Side-chain replacements in a minibinder modelled against a firefly E3 ubiquitin-protein ligase

Target, from Lampyridae, possibly a single domain of the ligase: MVSIKCKRCRNSILGNGECATLINAHGVKGSNEPQSCSSILEENLFYIDEEQLPDWIHSIVVDAHWSKGKLNCPHCKARIGSFDFVSGVKCACDEYILPPVHIINSKVDIIRL

Starting binder, 63 residues: QNYIKILIKRFILMSKSQAKKLKGDKSLSRKEKIKEFKKFLIFKLKILINKIEEYLESKIKKQ

Predicted complex (target, then binder):
Amino acid sequence: MVSIKCKRCRNSILGNGECATLINAHGVKGSNEPQSCSSILEENLFYIDEEQLPDWIHSIVVDAHWSKGKLNCPHCKARIGSFDFVSGVKCACDEYILPPVHIINSKVDIIRL
Amino acid sequence: QNYIKILIKRFILMSKSQAKKLKGDKSLSRKEKIKEFKKFLIFKLKILINKIEEYLESKIKKQ
Repeated sequence: MVSIKCKRCRNSILGNGECATLINAHGVKGSNEPQSCSSILEENLFYIDEEQLPDWIHSIVVDAHWSKGKLNCPHCKARIGSFDFVSGVKCACDEYILPPVHIINSKVDIIRL
Repeated sequence: QNYIKILIKRFILMSKSQAKKLKGDKSLSRKEKIKEFKKFLIFKLKILINKIEEYLESKIKKQ
């Protein structure tokens, strides 16, 4: 479970009392398993569990009819991520589909809870 | 077959979310809710089937 702050404006991108569940490129919580898949090793993005989306992200996704779009900071509108439920991009090992919701690591600060 | 399992899991997730949204929508009659849900399911199911077909064809070609 984590809290997430926008680097530009320093506001939390989550609602009061909300936290996010991070998953890896194979949709698994945690990082202790040895993996050679380069999608797992990717450090530029992190993924949010699409089954436990923060409310404001879920609302955007529903309004977009579960297609694809951008995620912008709700306070300063800086680009912080995106979602894509349509393309079905495979991970580097060809066995998984990359999770559909990601945050750009360089645009946010993650606070482990 | 993790690819196909993930596609099906996402279809179920989207379907459950849409059903919950329509159930709570007081501006629609029950009949309208059913019609909208059917439209949603048909559309997303067509996408799902197409992706499964593409995936299976890609596996055959790589053998």

The target site consisted mostly of loops, bordered by helical His58, Val62 and Asp63. It offered nonpolar surface at Trp66, Tyr96 and Ile97, acidic side chains such as Glu50 and Asp94, and exposed backbone at residues 65–66 and 86–87. The binder faced it with two helices. All structures were computed rather than measured, so every effect on binding is a prediction. Each variant was built on, and compared with, the best design so far, termed the baseline.

(1) p.Arg10Tyr/p.Lys51Ser/p.Tyr55Trp. Binder Arg10 had formed a salt bridge with target Glu50, hydrogen-bonded to the Leu98 backbone and packed against Ile97 and Pro100. Binder Lys51 had bonded to the target backbone at Val86 and Ser87, while Tyr55 only grazed target Lys90. The variant scored far below the baseline and was discarded. It could not be placed reliably on the target. Losing the arginine's charge and reach was a plausible cause, though not an isolated one.

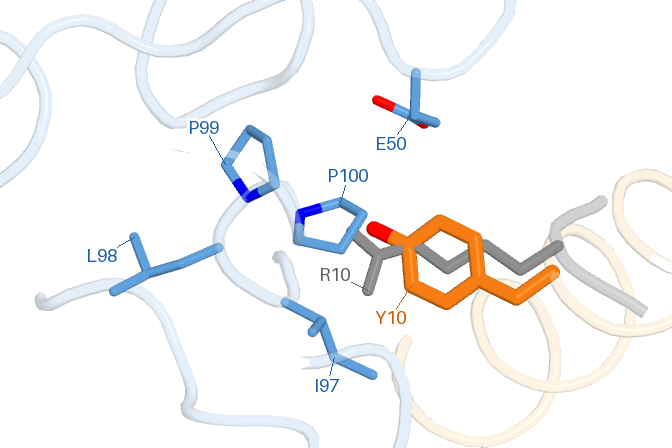
Binder p.Arg10Tyr near target Glu50, Ile97, Leu98 and Pro100, with the old side chain gray, the new one orange and target residues blue. Only one of the repeated predictions is pictured each time, with dashes for its possible hydrogen bonds; the discussion ignores those that don't recur across predictions.

(2) p.Leu13His/p.Met14Leu/p.Lys44Gln. All three original residues had touched target Trp66: Leu13 and Met14 by packing, and Lys44 through its backbone and that of His65. Leu13 also lay against target Glu50 and Glu51. The set was predicted to impair binding severely and was dropped. No dependable pose emerged, possibly because several contacts around the tryptophan were disturbed at once.

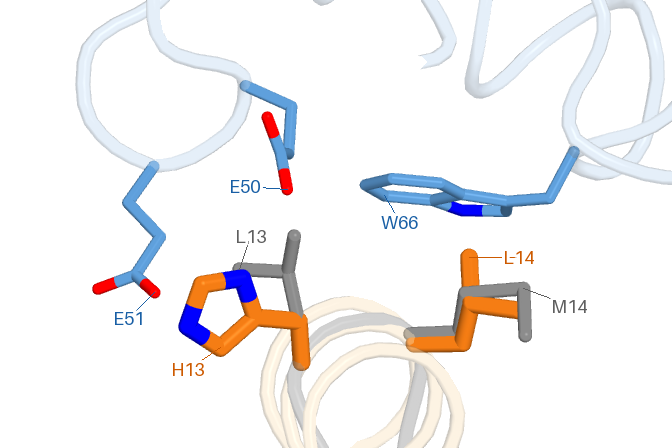
Binder p.Leu13His/p.Met14Leu, laid onto the earlier design's pose, near target Glu50, Glu51 and Trp66.

(3) p.Lys21Tyr. Binder Lys21, in the first helix, had rested against target Val62. This variant scored above the baseline and replaced it. Tyr21 kept that packing and added a hydrogen bond to target Asp63, suggesting that a ring tipped with a hydroxyl suited the adjacent nonpolar and acidic residues. Elsewhere, binder Arg10, Met14 and Gln18 gained contacts with target Ile97, Phe85 and His65, respectively, while Lys44 lost its bond to His65.

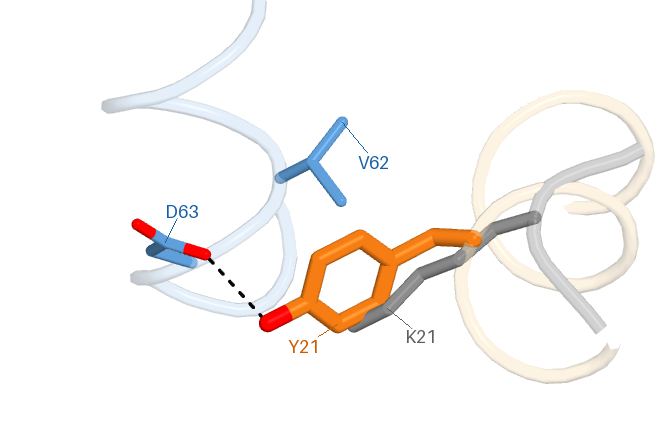
Binder p.Lys21Tyr beside target Val62 and Asp63.

(4) p.Lys44Thr/p.Lys51Tyr. These second-helix lysines had hydrogen-bonded to the target backbone at Trp66 and Ser87, respectively, and Lys44 also packed against Trp66. A large impairment of binding was predicted, and the baseline stood. The model gave no trustworthy placement. Threonine may have been too short to reach the backbone, or tyrosine may have fitted poorly against the loop.

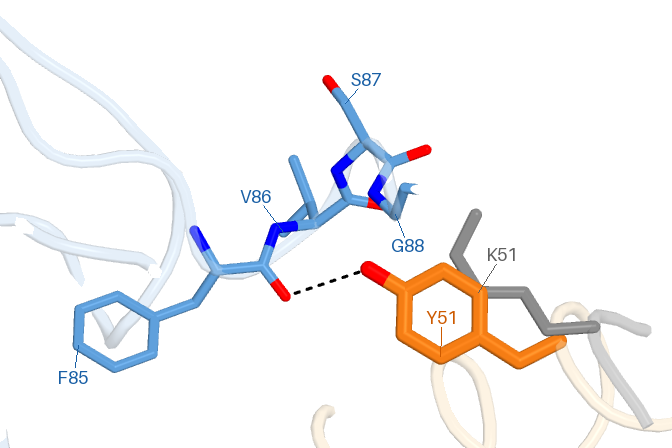
Binder p.Lys51Tyr near target Phe85, Val86, Ser87 and Gly88.

(5) p.Ser17Glu/p.Lys44His. Binder Ser17 had hydrogen-bonded to target His58, and Lys44 to the Trp66 backbone; both packed against Trp66. The pair was predicted to improve binding and was carried forward. Glu17 preserved the serine's contacts, while His44 bonded to the target's His65 backbone and still lay against Trp66. Binder Phe43 and Ile47 now packed against target Val86. The second helix may have seated more closely, but neither replacement could be credited alone.

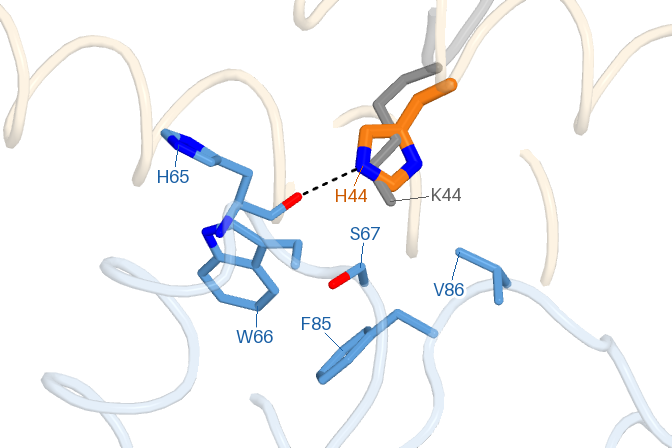
Binder p.Lys44His near target His65, Trp66, Ser67 and Val86.

(6) p.Glu17Asp/p.His44Tyr/p.Lys62Ala. Binder Glu17 and His44 had flanked target Trp66, bonding to His58 and the His65 backbone, and binder Lys62 had paired with target Asp94. The variant fell far below the baseline and was rejected. Asp17 still reached target His58, and Tyr44 bonded to the backbone from His65 to Ser67. However, Ala62 lost the salt bridge, and binder Gln18, Tyr21 and Phe40 lost contacts with target Trp66, Asp63 and His65, respectively. These losses probably outweighed the added backbone bonds.

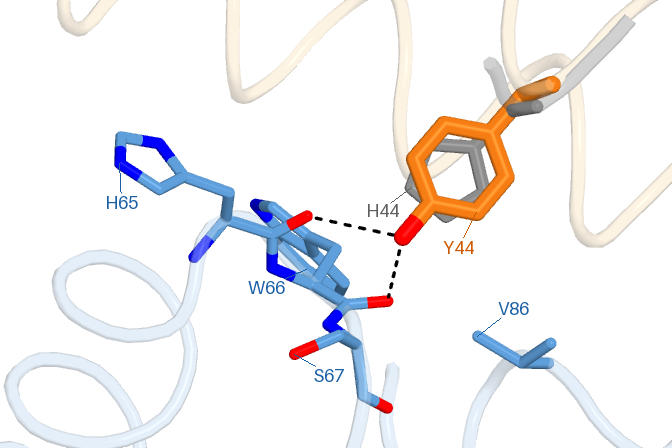
Binder p.His44Tyr near target His65, Trp66, Ser67 and Val86.

(7) p.Lys26Glu. Lys26, in the binder's connecting loop, had no persistent target contact. Predicted binding was essentially unchanged, so the lysine stayed. Glu26 also made no lasting contact, which probably explained why reversing the charge mattered little.

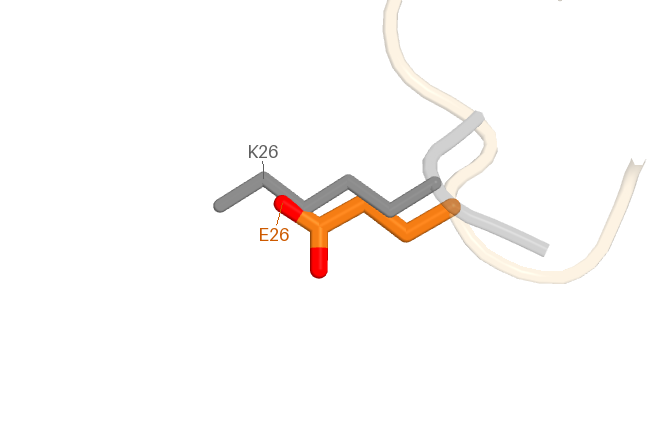
Binder p.Lys26Glu, with no target residue close enough to draw.

(8) p.Glu17Gln/p.Lys38Arg/p.Lys51Asn. Binder Glu17 had contacted target His58 and Trp66, Lys38 had no steady partner, and Lys51 had bonded to the target's Ser87 backbone. The variant scored level with the baseline and was not adopted. Gln17 kept both contacts, suggesting that a negative charge was dispensable there. Arg38 remained free, and Asn51 bonded to the target's Val86 backbone instead. Binder Tyr3 gained a bond to the backbone of target Gly88, while Leu13 lost its packing on target Trp66.

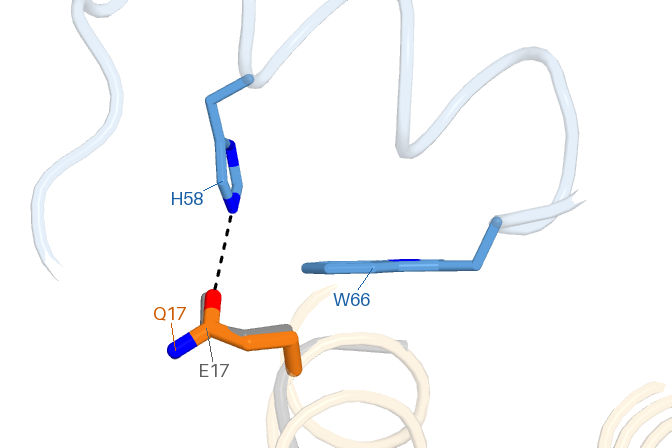
Binder p.Glu17Gln beside target His58 and Trp66.

(9) p.Leu13Phe/p.Ile47Val/p.Lys51Asn. Binder Leu13 had packed against target Glu50, Glu51 and Trp66, Ile47 against Val86, and Lys51 had bonded to the Ser87 backbone. Scoring above the baseline, this variant took its place. Phe13 lay against target Glu51 and Trp66, while Val47 packed on Val86 and Asn51 bonded to its backbone. Binder Tyr3 gained contacts with target Gly88, and binder Ser58 bonded to target Lys90. Because Asn51 had also appeared in the neutral variant 8, aromatic packing by Phe13 or the smaller Val47 may have contributed, although neither was tested alone.

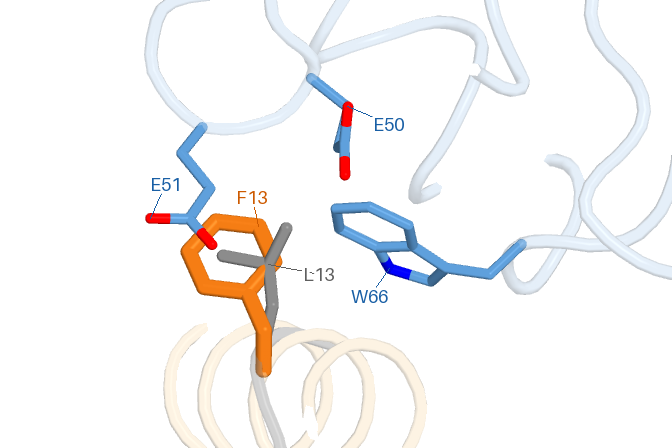
Binder p.Leu13Phe beside target Glu50, Glu51 and Trp66.

(10) p.Lys35Arg. Binder Lys35, early in the second helix, had no stable partner on the target. No appreciable change in binding was predicted, and the baseline was retained. Arg35 conserved the charge and likewise stayed off the interface.

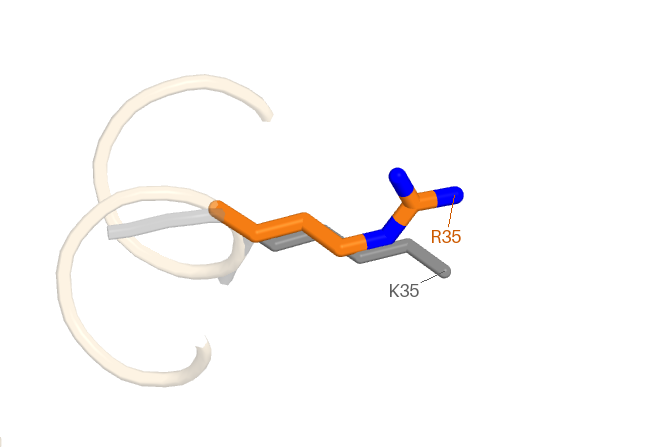
Binder p.Lys35Arg, with no target residue within drawing range.

(11) p.Met14Ile/p.Ser58Glu. Binder Met14 had packed against target Trp66 and Phe85, and binder Ser58 had hydrogen-bonded to target Lys90. The pair scored about the same as the baseline and was set aside. Ile14 kept the packing, Glu58 formed a salt bridge with target Lys90, and binder Arg10 bonded to the target's Leu98 backbone. These gains may have been offset because binder Lys62 came near the like charge of target Lys90, and Tyr21 lost its bond to target Asp63.

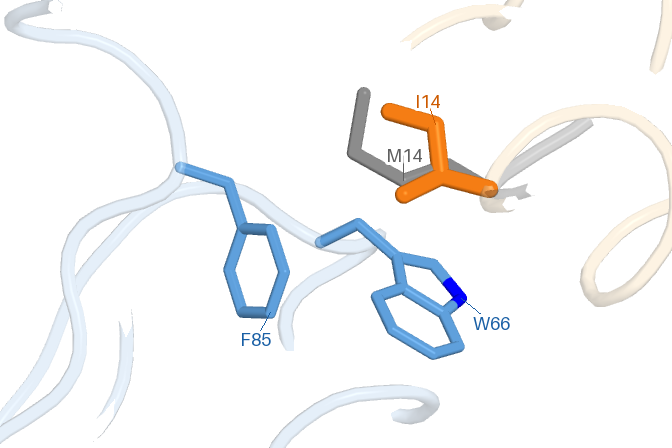
Binder p.Met14Ile beside target Trp66 and Phe85.

(12) p.Lys31Glu. Binder Lys31, in the second helix, had not steadily touched the target. The replacement left predicted binding about where it was and was not kept. Glu31 found no partner either, consistent with a position outside the interface.

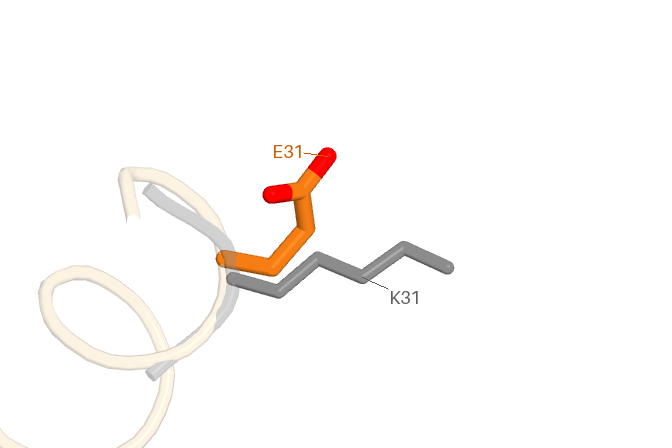
Binder p.Lys31Glu, with no target residue near enough to show.

(13) p.Lys39Glu/p.Leu56Ile. Neither of these second-helix residues had maintained a target contact. The variant matched the baseline, which remained in place. The new side chains also made no lasting contact, so both changes were probably too peripheral to matter.

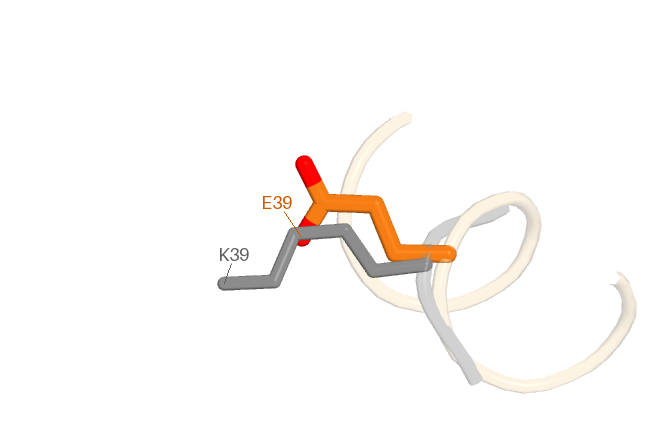
Binder p.Lys39Glu, with no target residue close enough to include.

(14) p.Phe13Tyr/p.Gln18Ile/p.Lys59His. Binder Phe13 had packed against target Glu51 and Trp66, Gln18 had hydrogen-bonded to His65 and Trp66, and Lys59 had formed a salt bridge with Glu95. Together the replacements were predicted to impair binding and were discarded. Tyr13 kept its packing, but Ile18 merely brushed the target and His59 lost steady contact. The missing polar interactions were the likeliest explanation, as isoleucine has no hydrogen-bonding group and histidine is shorter than lysine and usually uncharged.

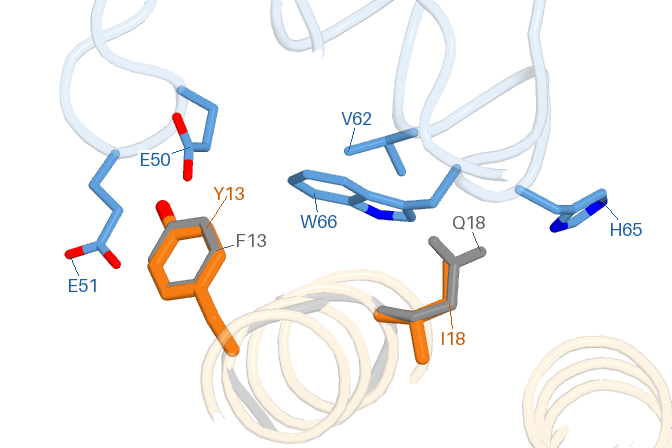
Binder p.Phe13Tyr/p.Gln18Ile near target Glu50, Glu51, Val62, His65 and Trp66.

(15) p.Lys26Glu. The loop replacement recurred on the newer baseline, where binder Lys26 still lacked a target partner. It scored neither appreciably above nor below that baseline and was not retained. Glu26 again stayed clear of the target.

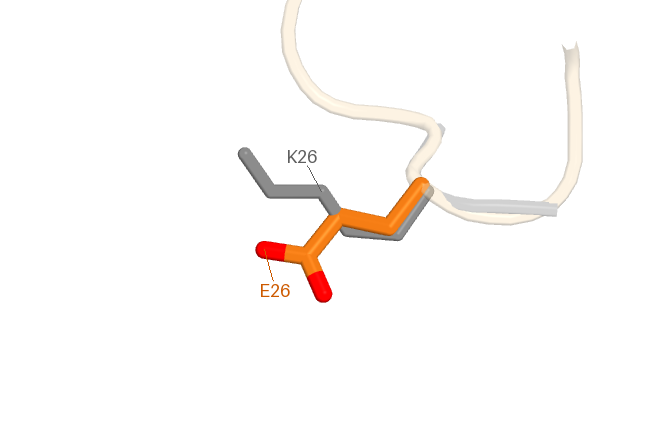
Binder p.Lys26Glu, with no target residue in drawing range.

(16) p.Ile60Leu. Binder Ile60, near the end of the second helix, had made no sustained target contact. The predicted effect on binding was negligible, and the baseline was kept. Leu60, similar in size and character, made none either.

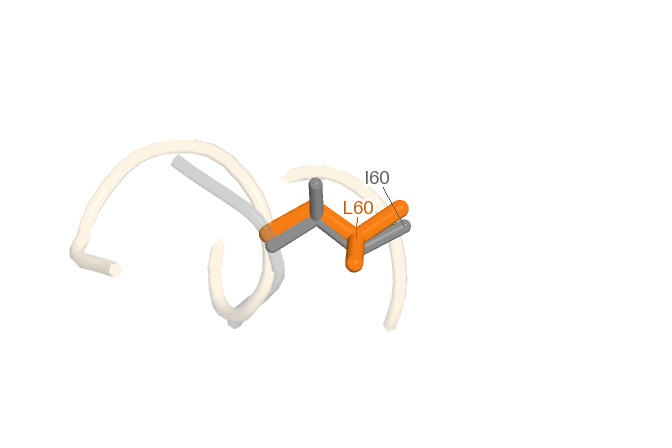
Binder p.Ile60Leu, with no target residue near enough to draw.

The best design was variant 9, which scored far above the starting binder and had a confidently modelled interface. It carried p.Leu13Phe/p.Ser17Glu/p.Lys21Tyr/p.Lys44His/p.Ile47Val/p.Lys51Asn.

Final binder: QNYIKILIKRFIFMSKEQAKYLKGDKSLSRKEKIKEFKKFLIFHLKVLINNIEEYLESKIKKQ

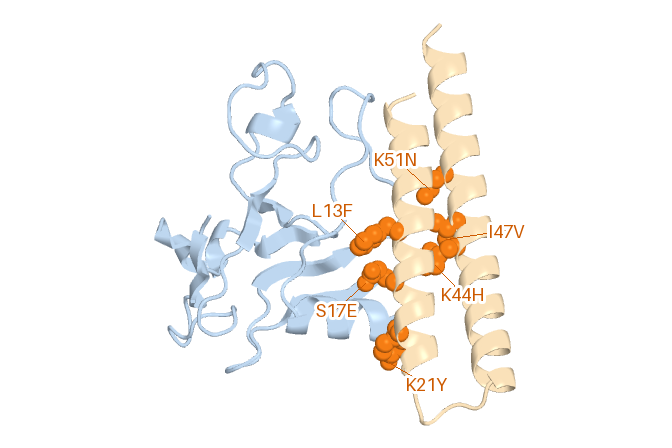
The final complex, with the target pale blue, the binder pale orange and side chains differing from the start shown as orange spheres.

Overall, the predictions favored surrounding target Trp66 with nonpolar or aromatic side chains at binder positions 13, 14 and 40, supported by hydrogen-bonding residues: glutamate or glutamine at 17, glutamine at 18 and histidine at 44. Tyrosine at 21, which spanned target Val62 and Asp63, was the only replacement shown to help on its own. Binder Phe43 and Val47 covered target Val86, with Asn51 bonding to its backbone, while binder Tyr3, Ile6 and Leu7 covered target Ile97. The favored design also kept long, positive side chains at 10, 59 and 62, opposite target Glu50, Glu95 and Asp94.

Replacements away from the interface offered no predicted gain. The predictions disfavored combinations that removed those salt bridges, made position 18 nonpolar, or placed glutamine, threonine or tyrosine at 44, although each of these changes was seen only alongside others.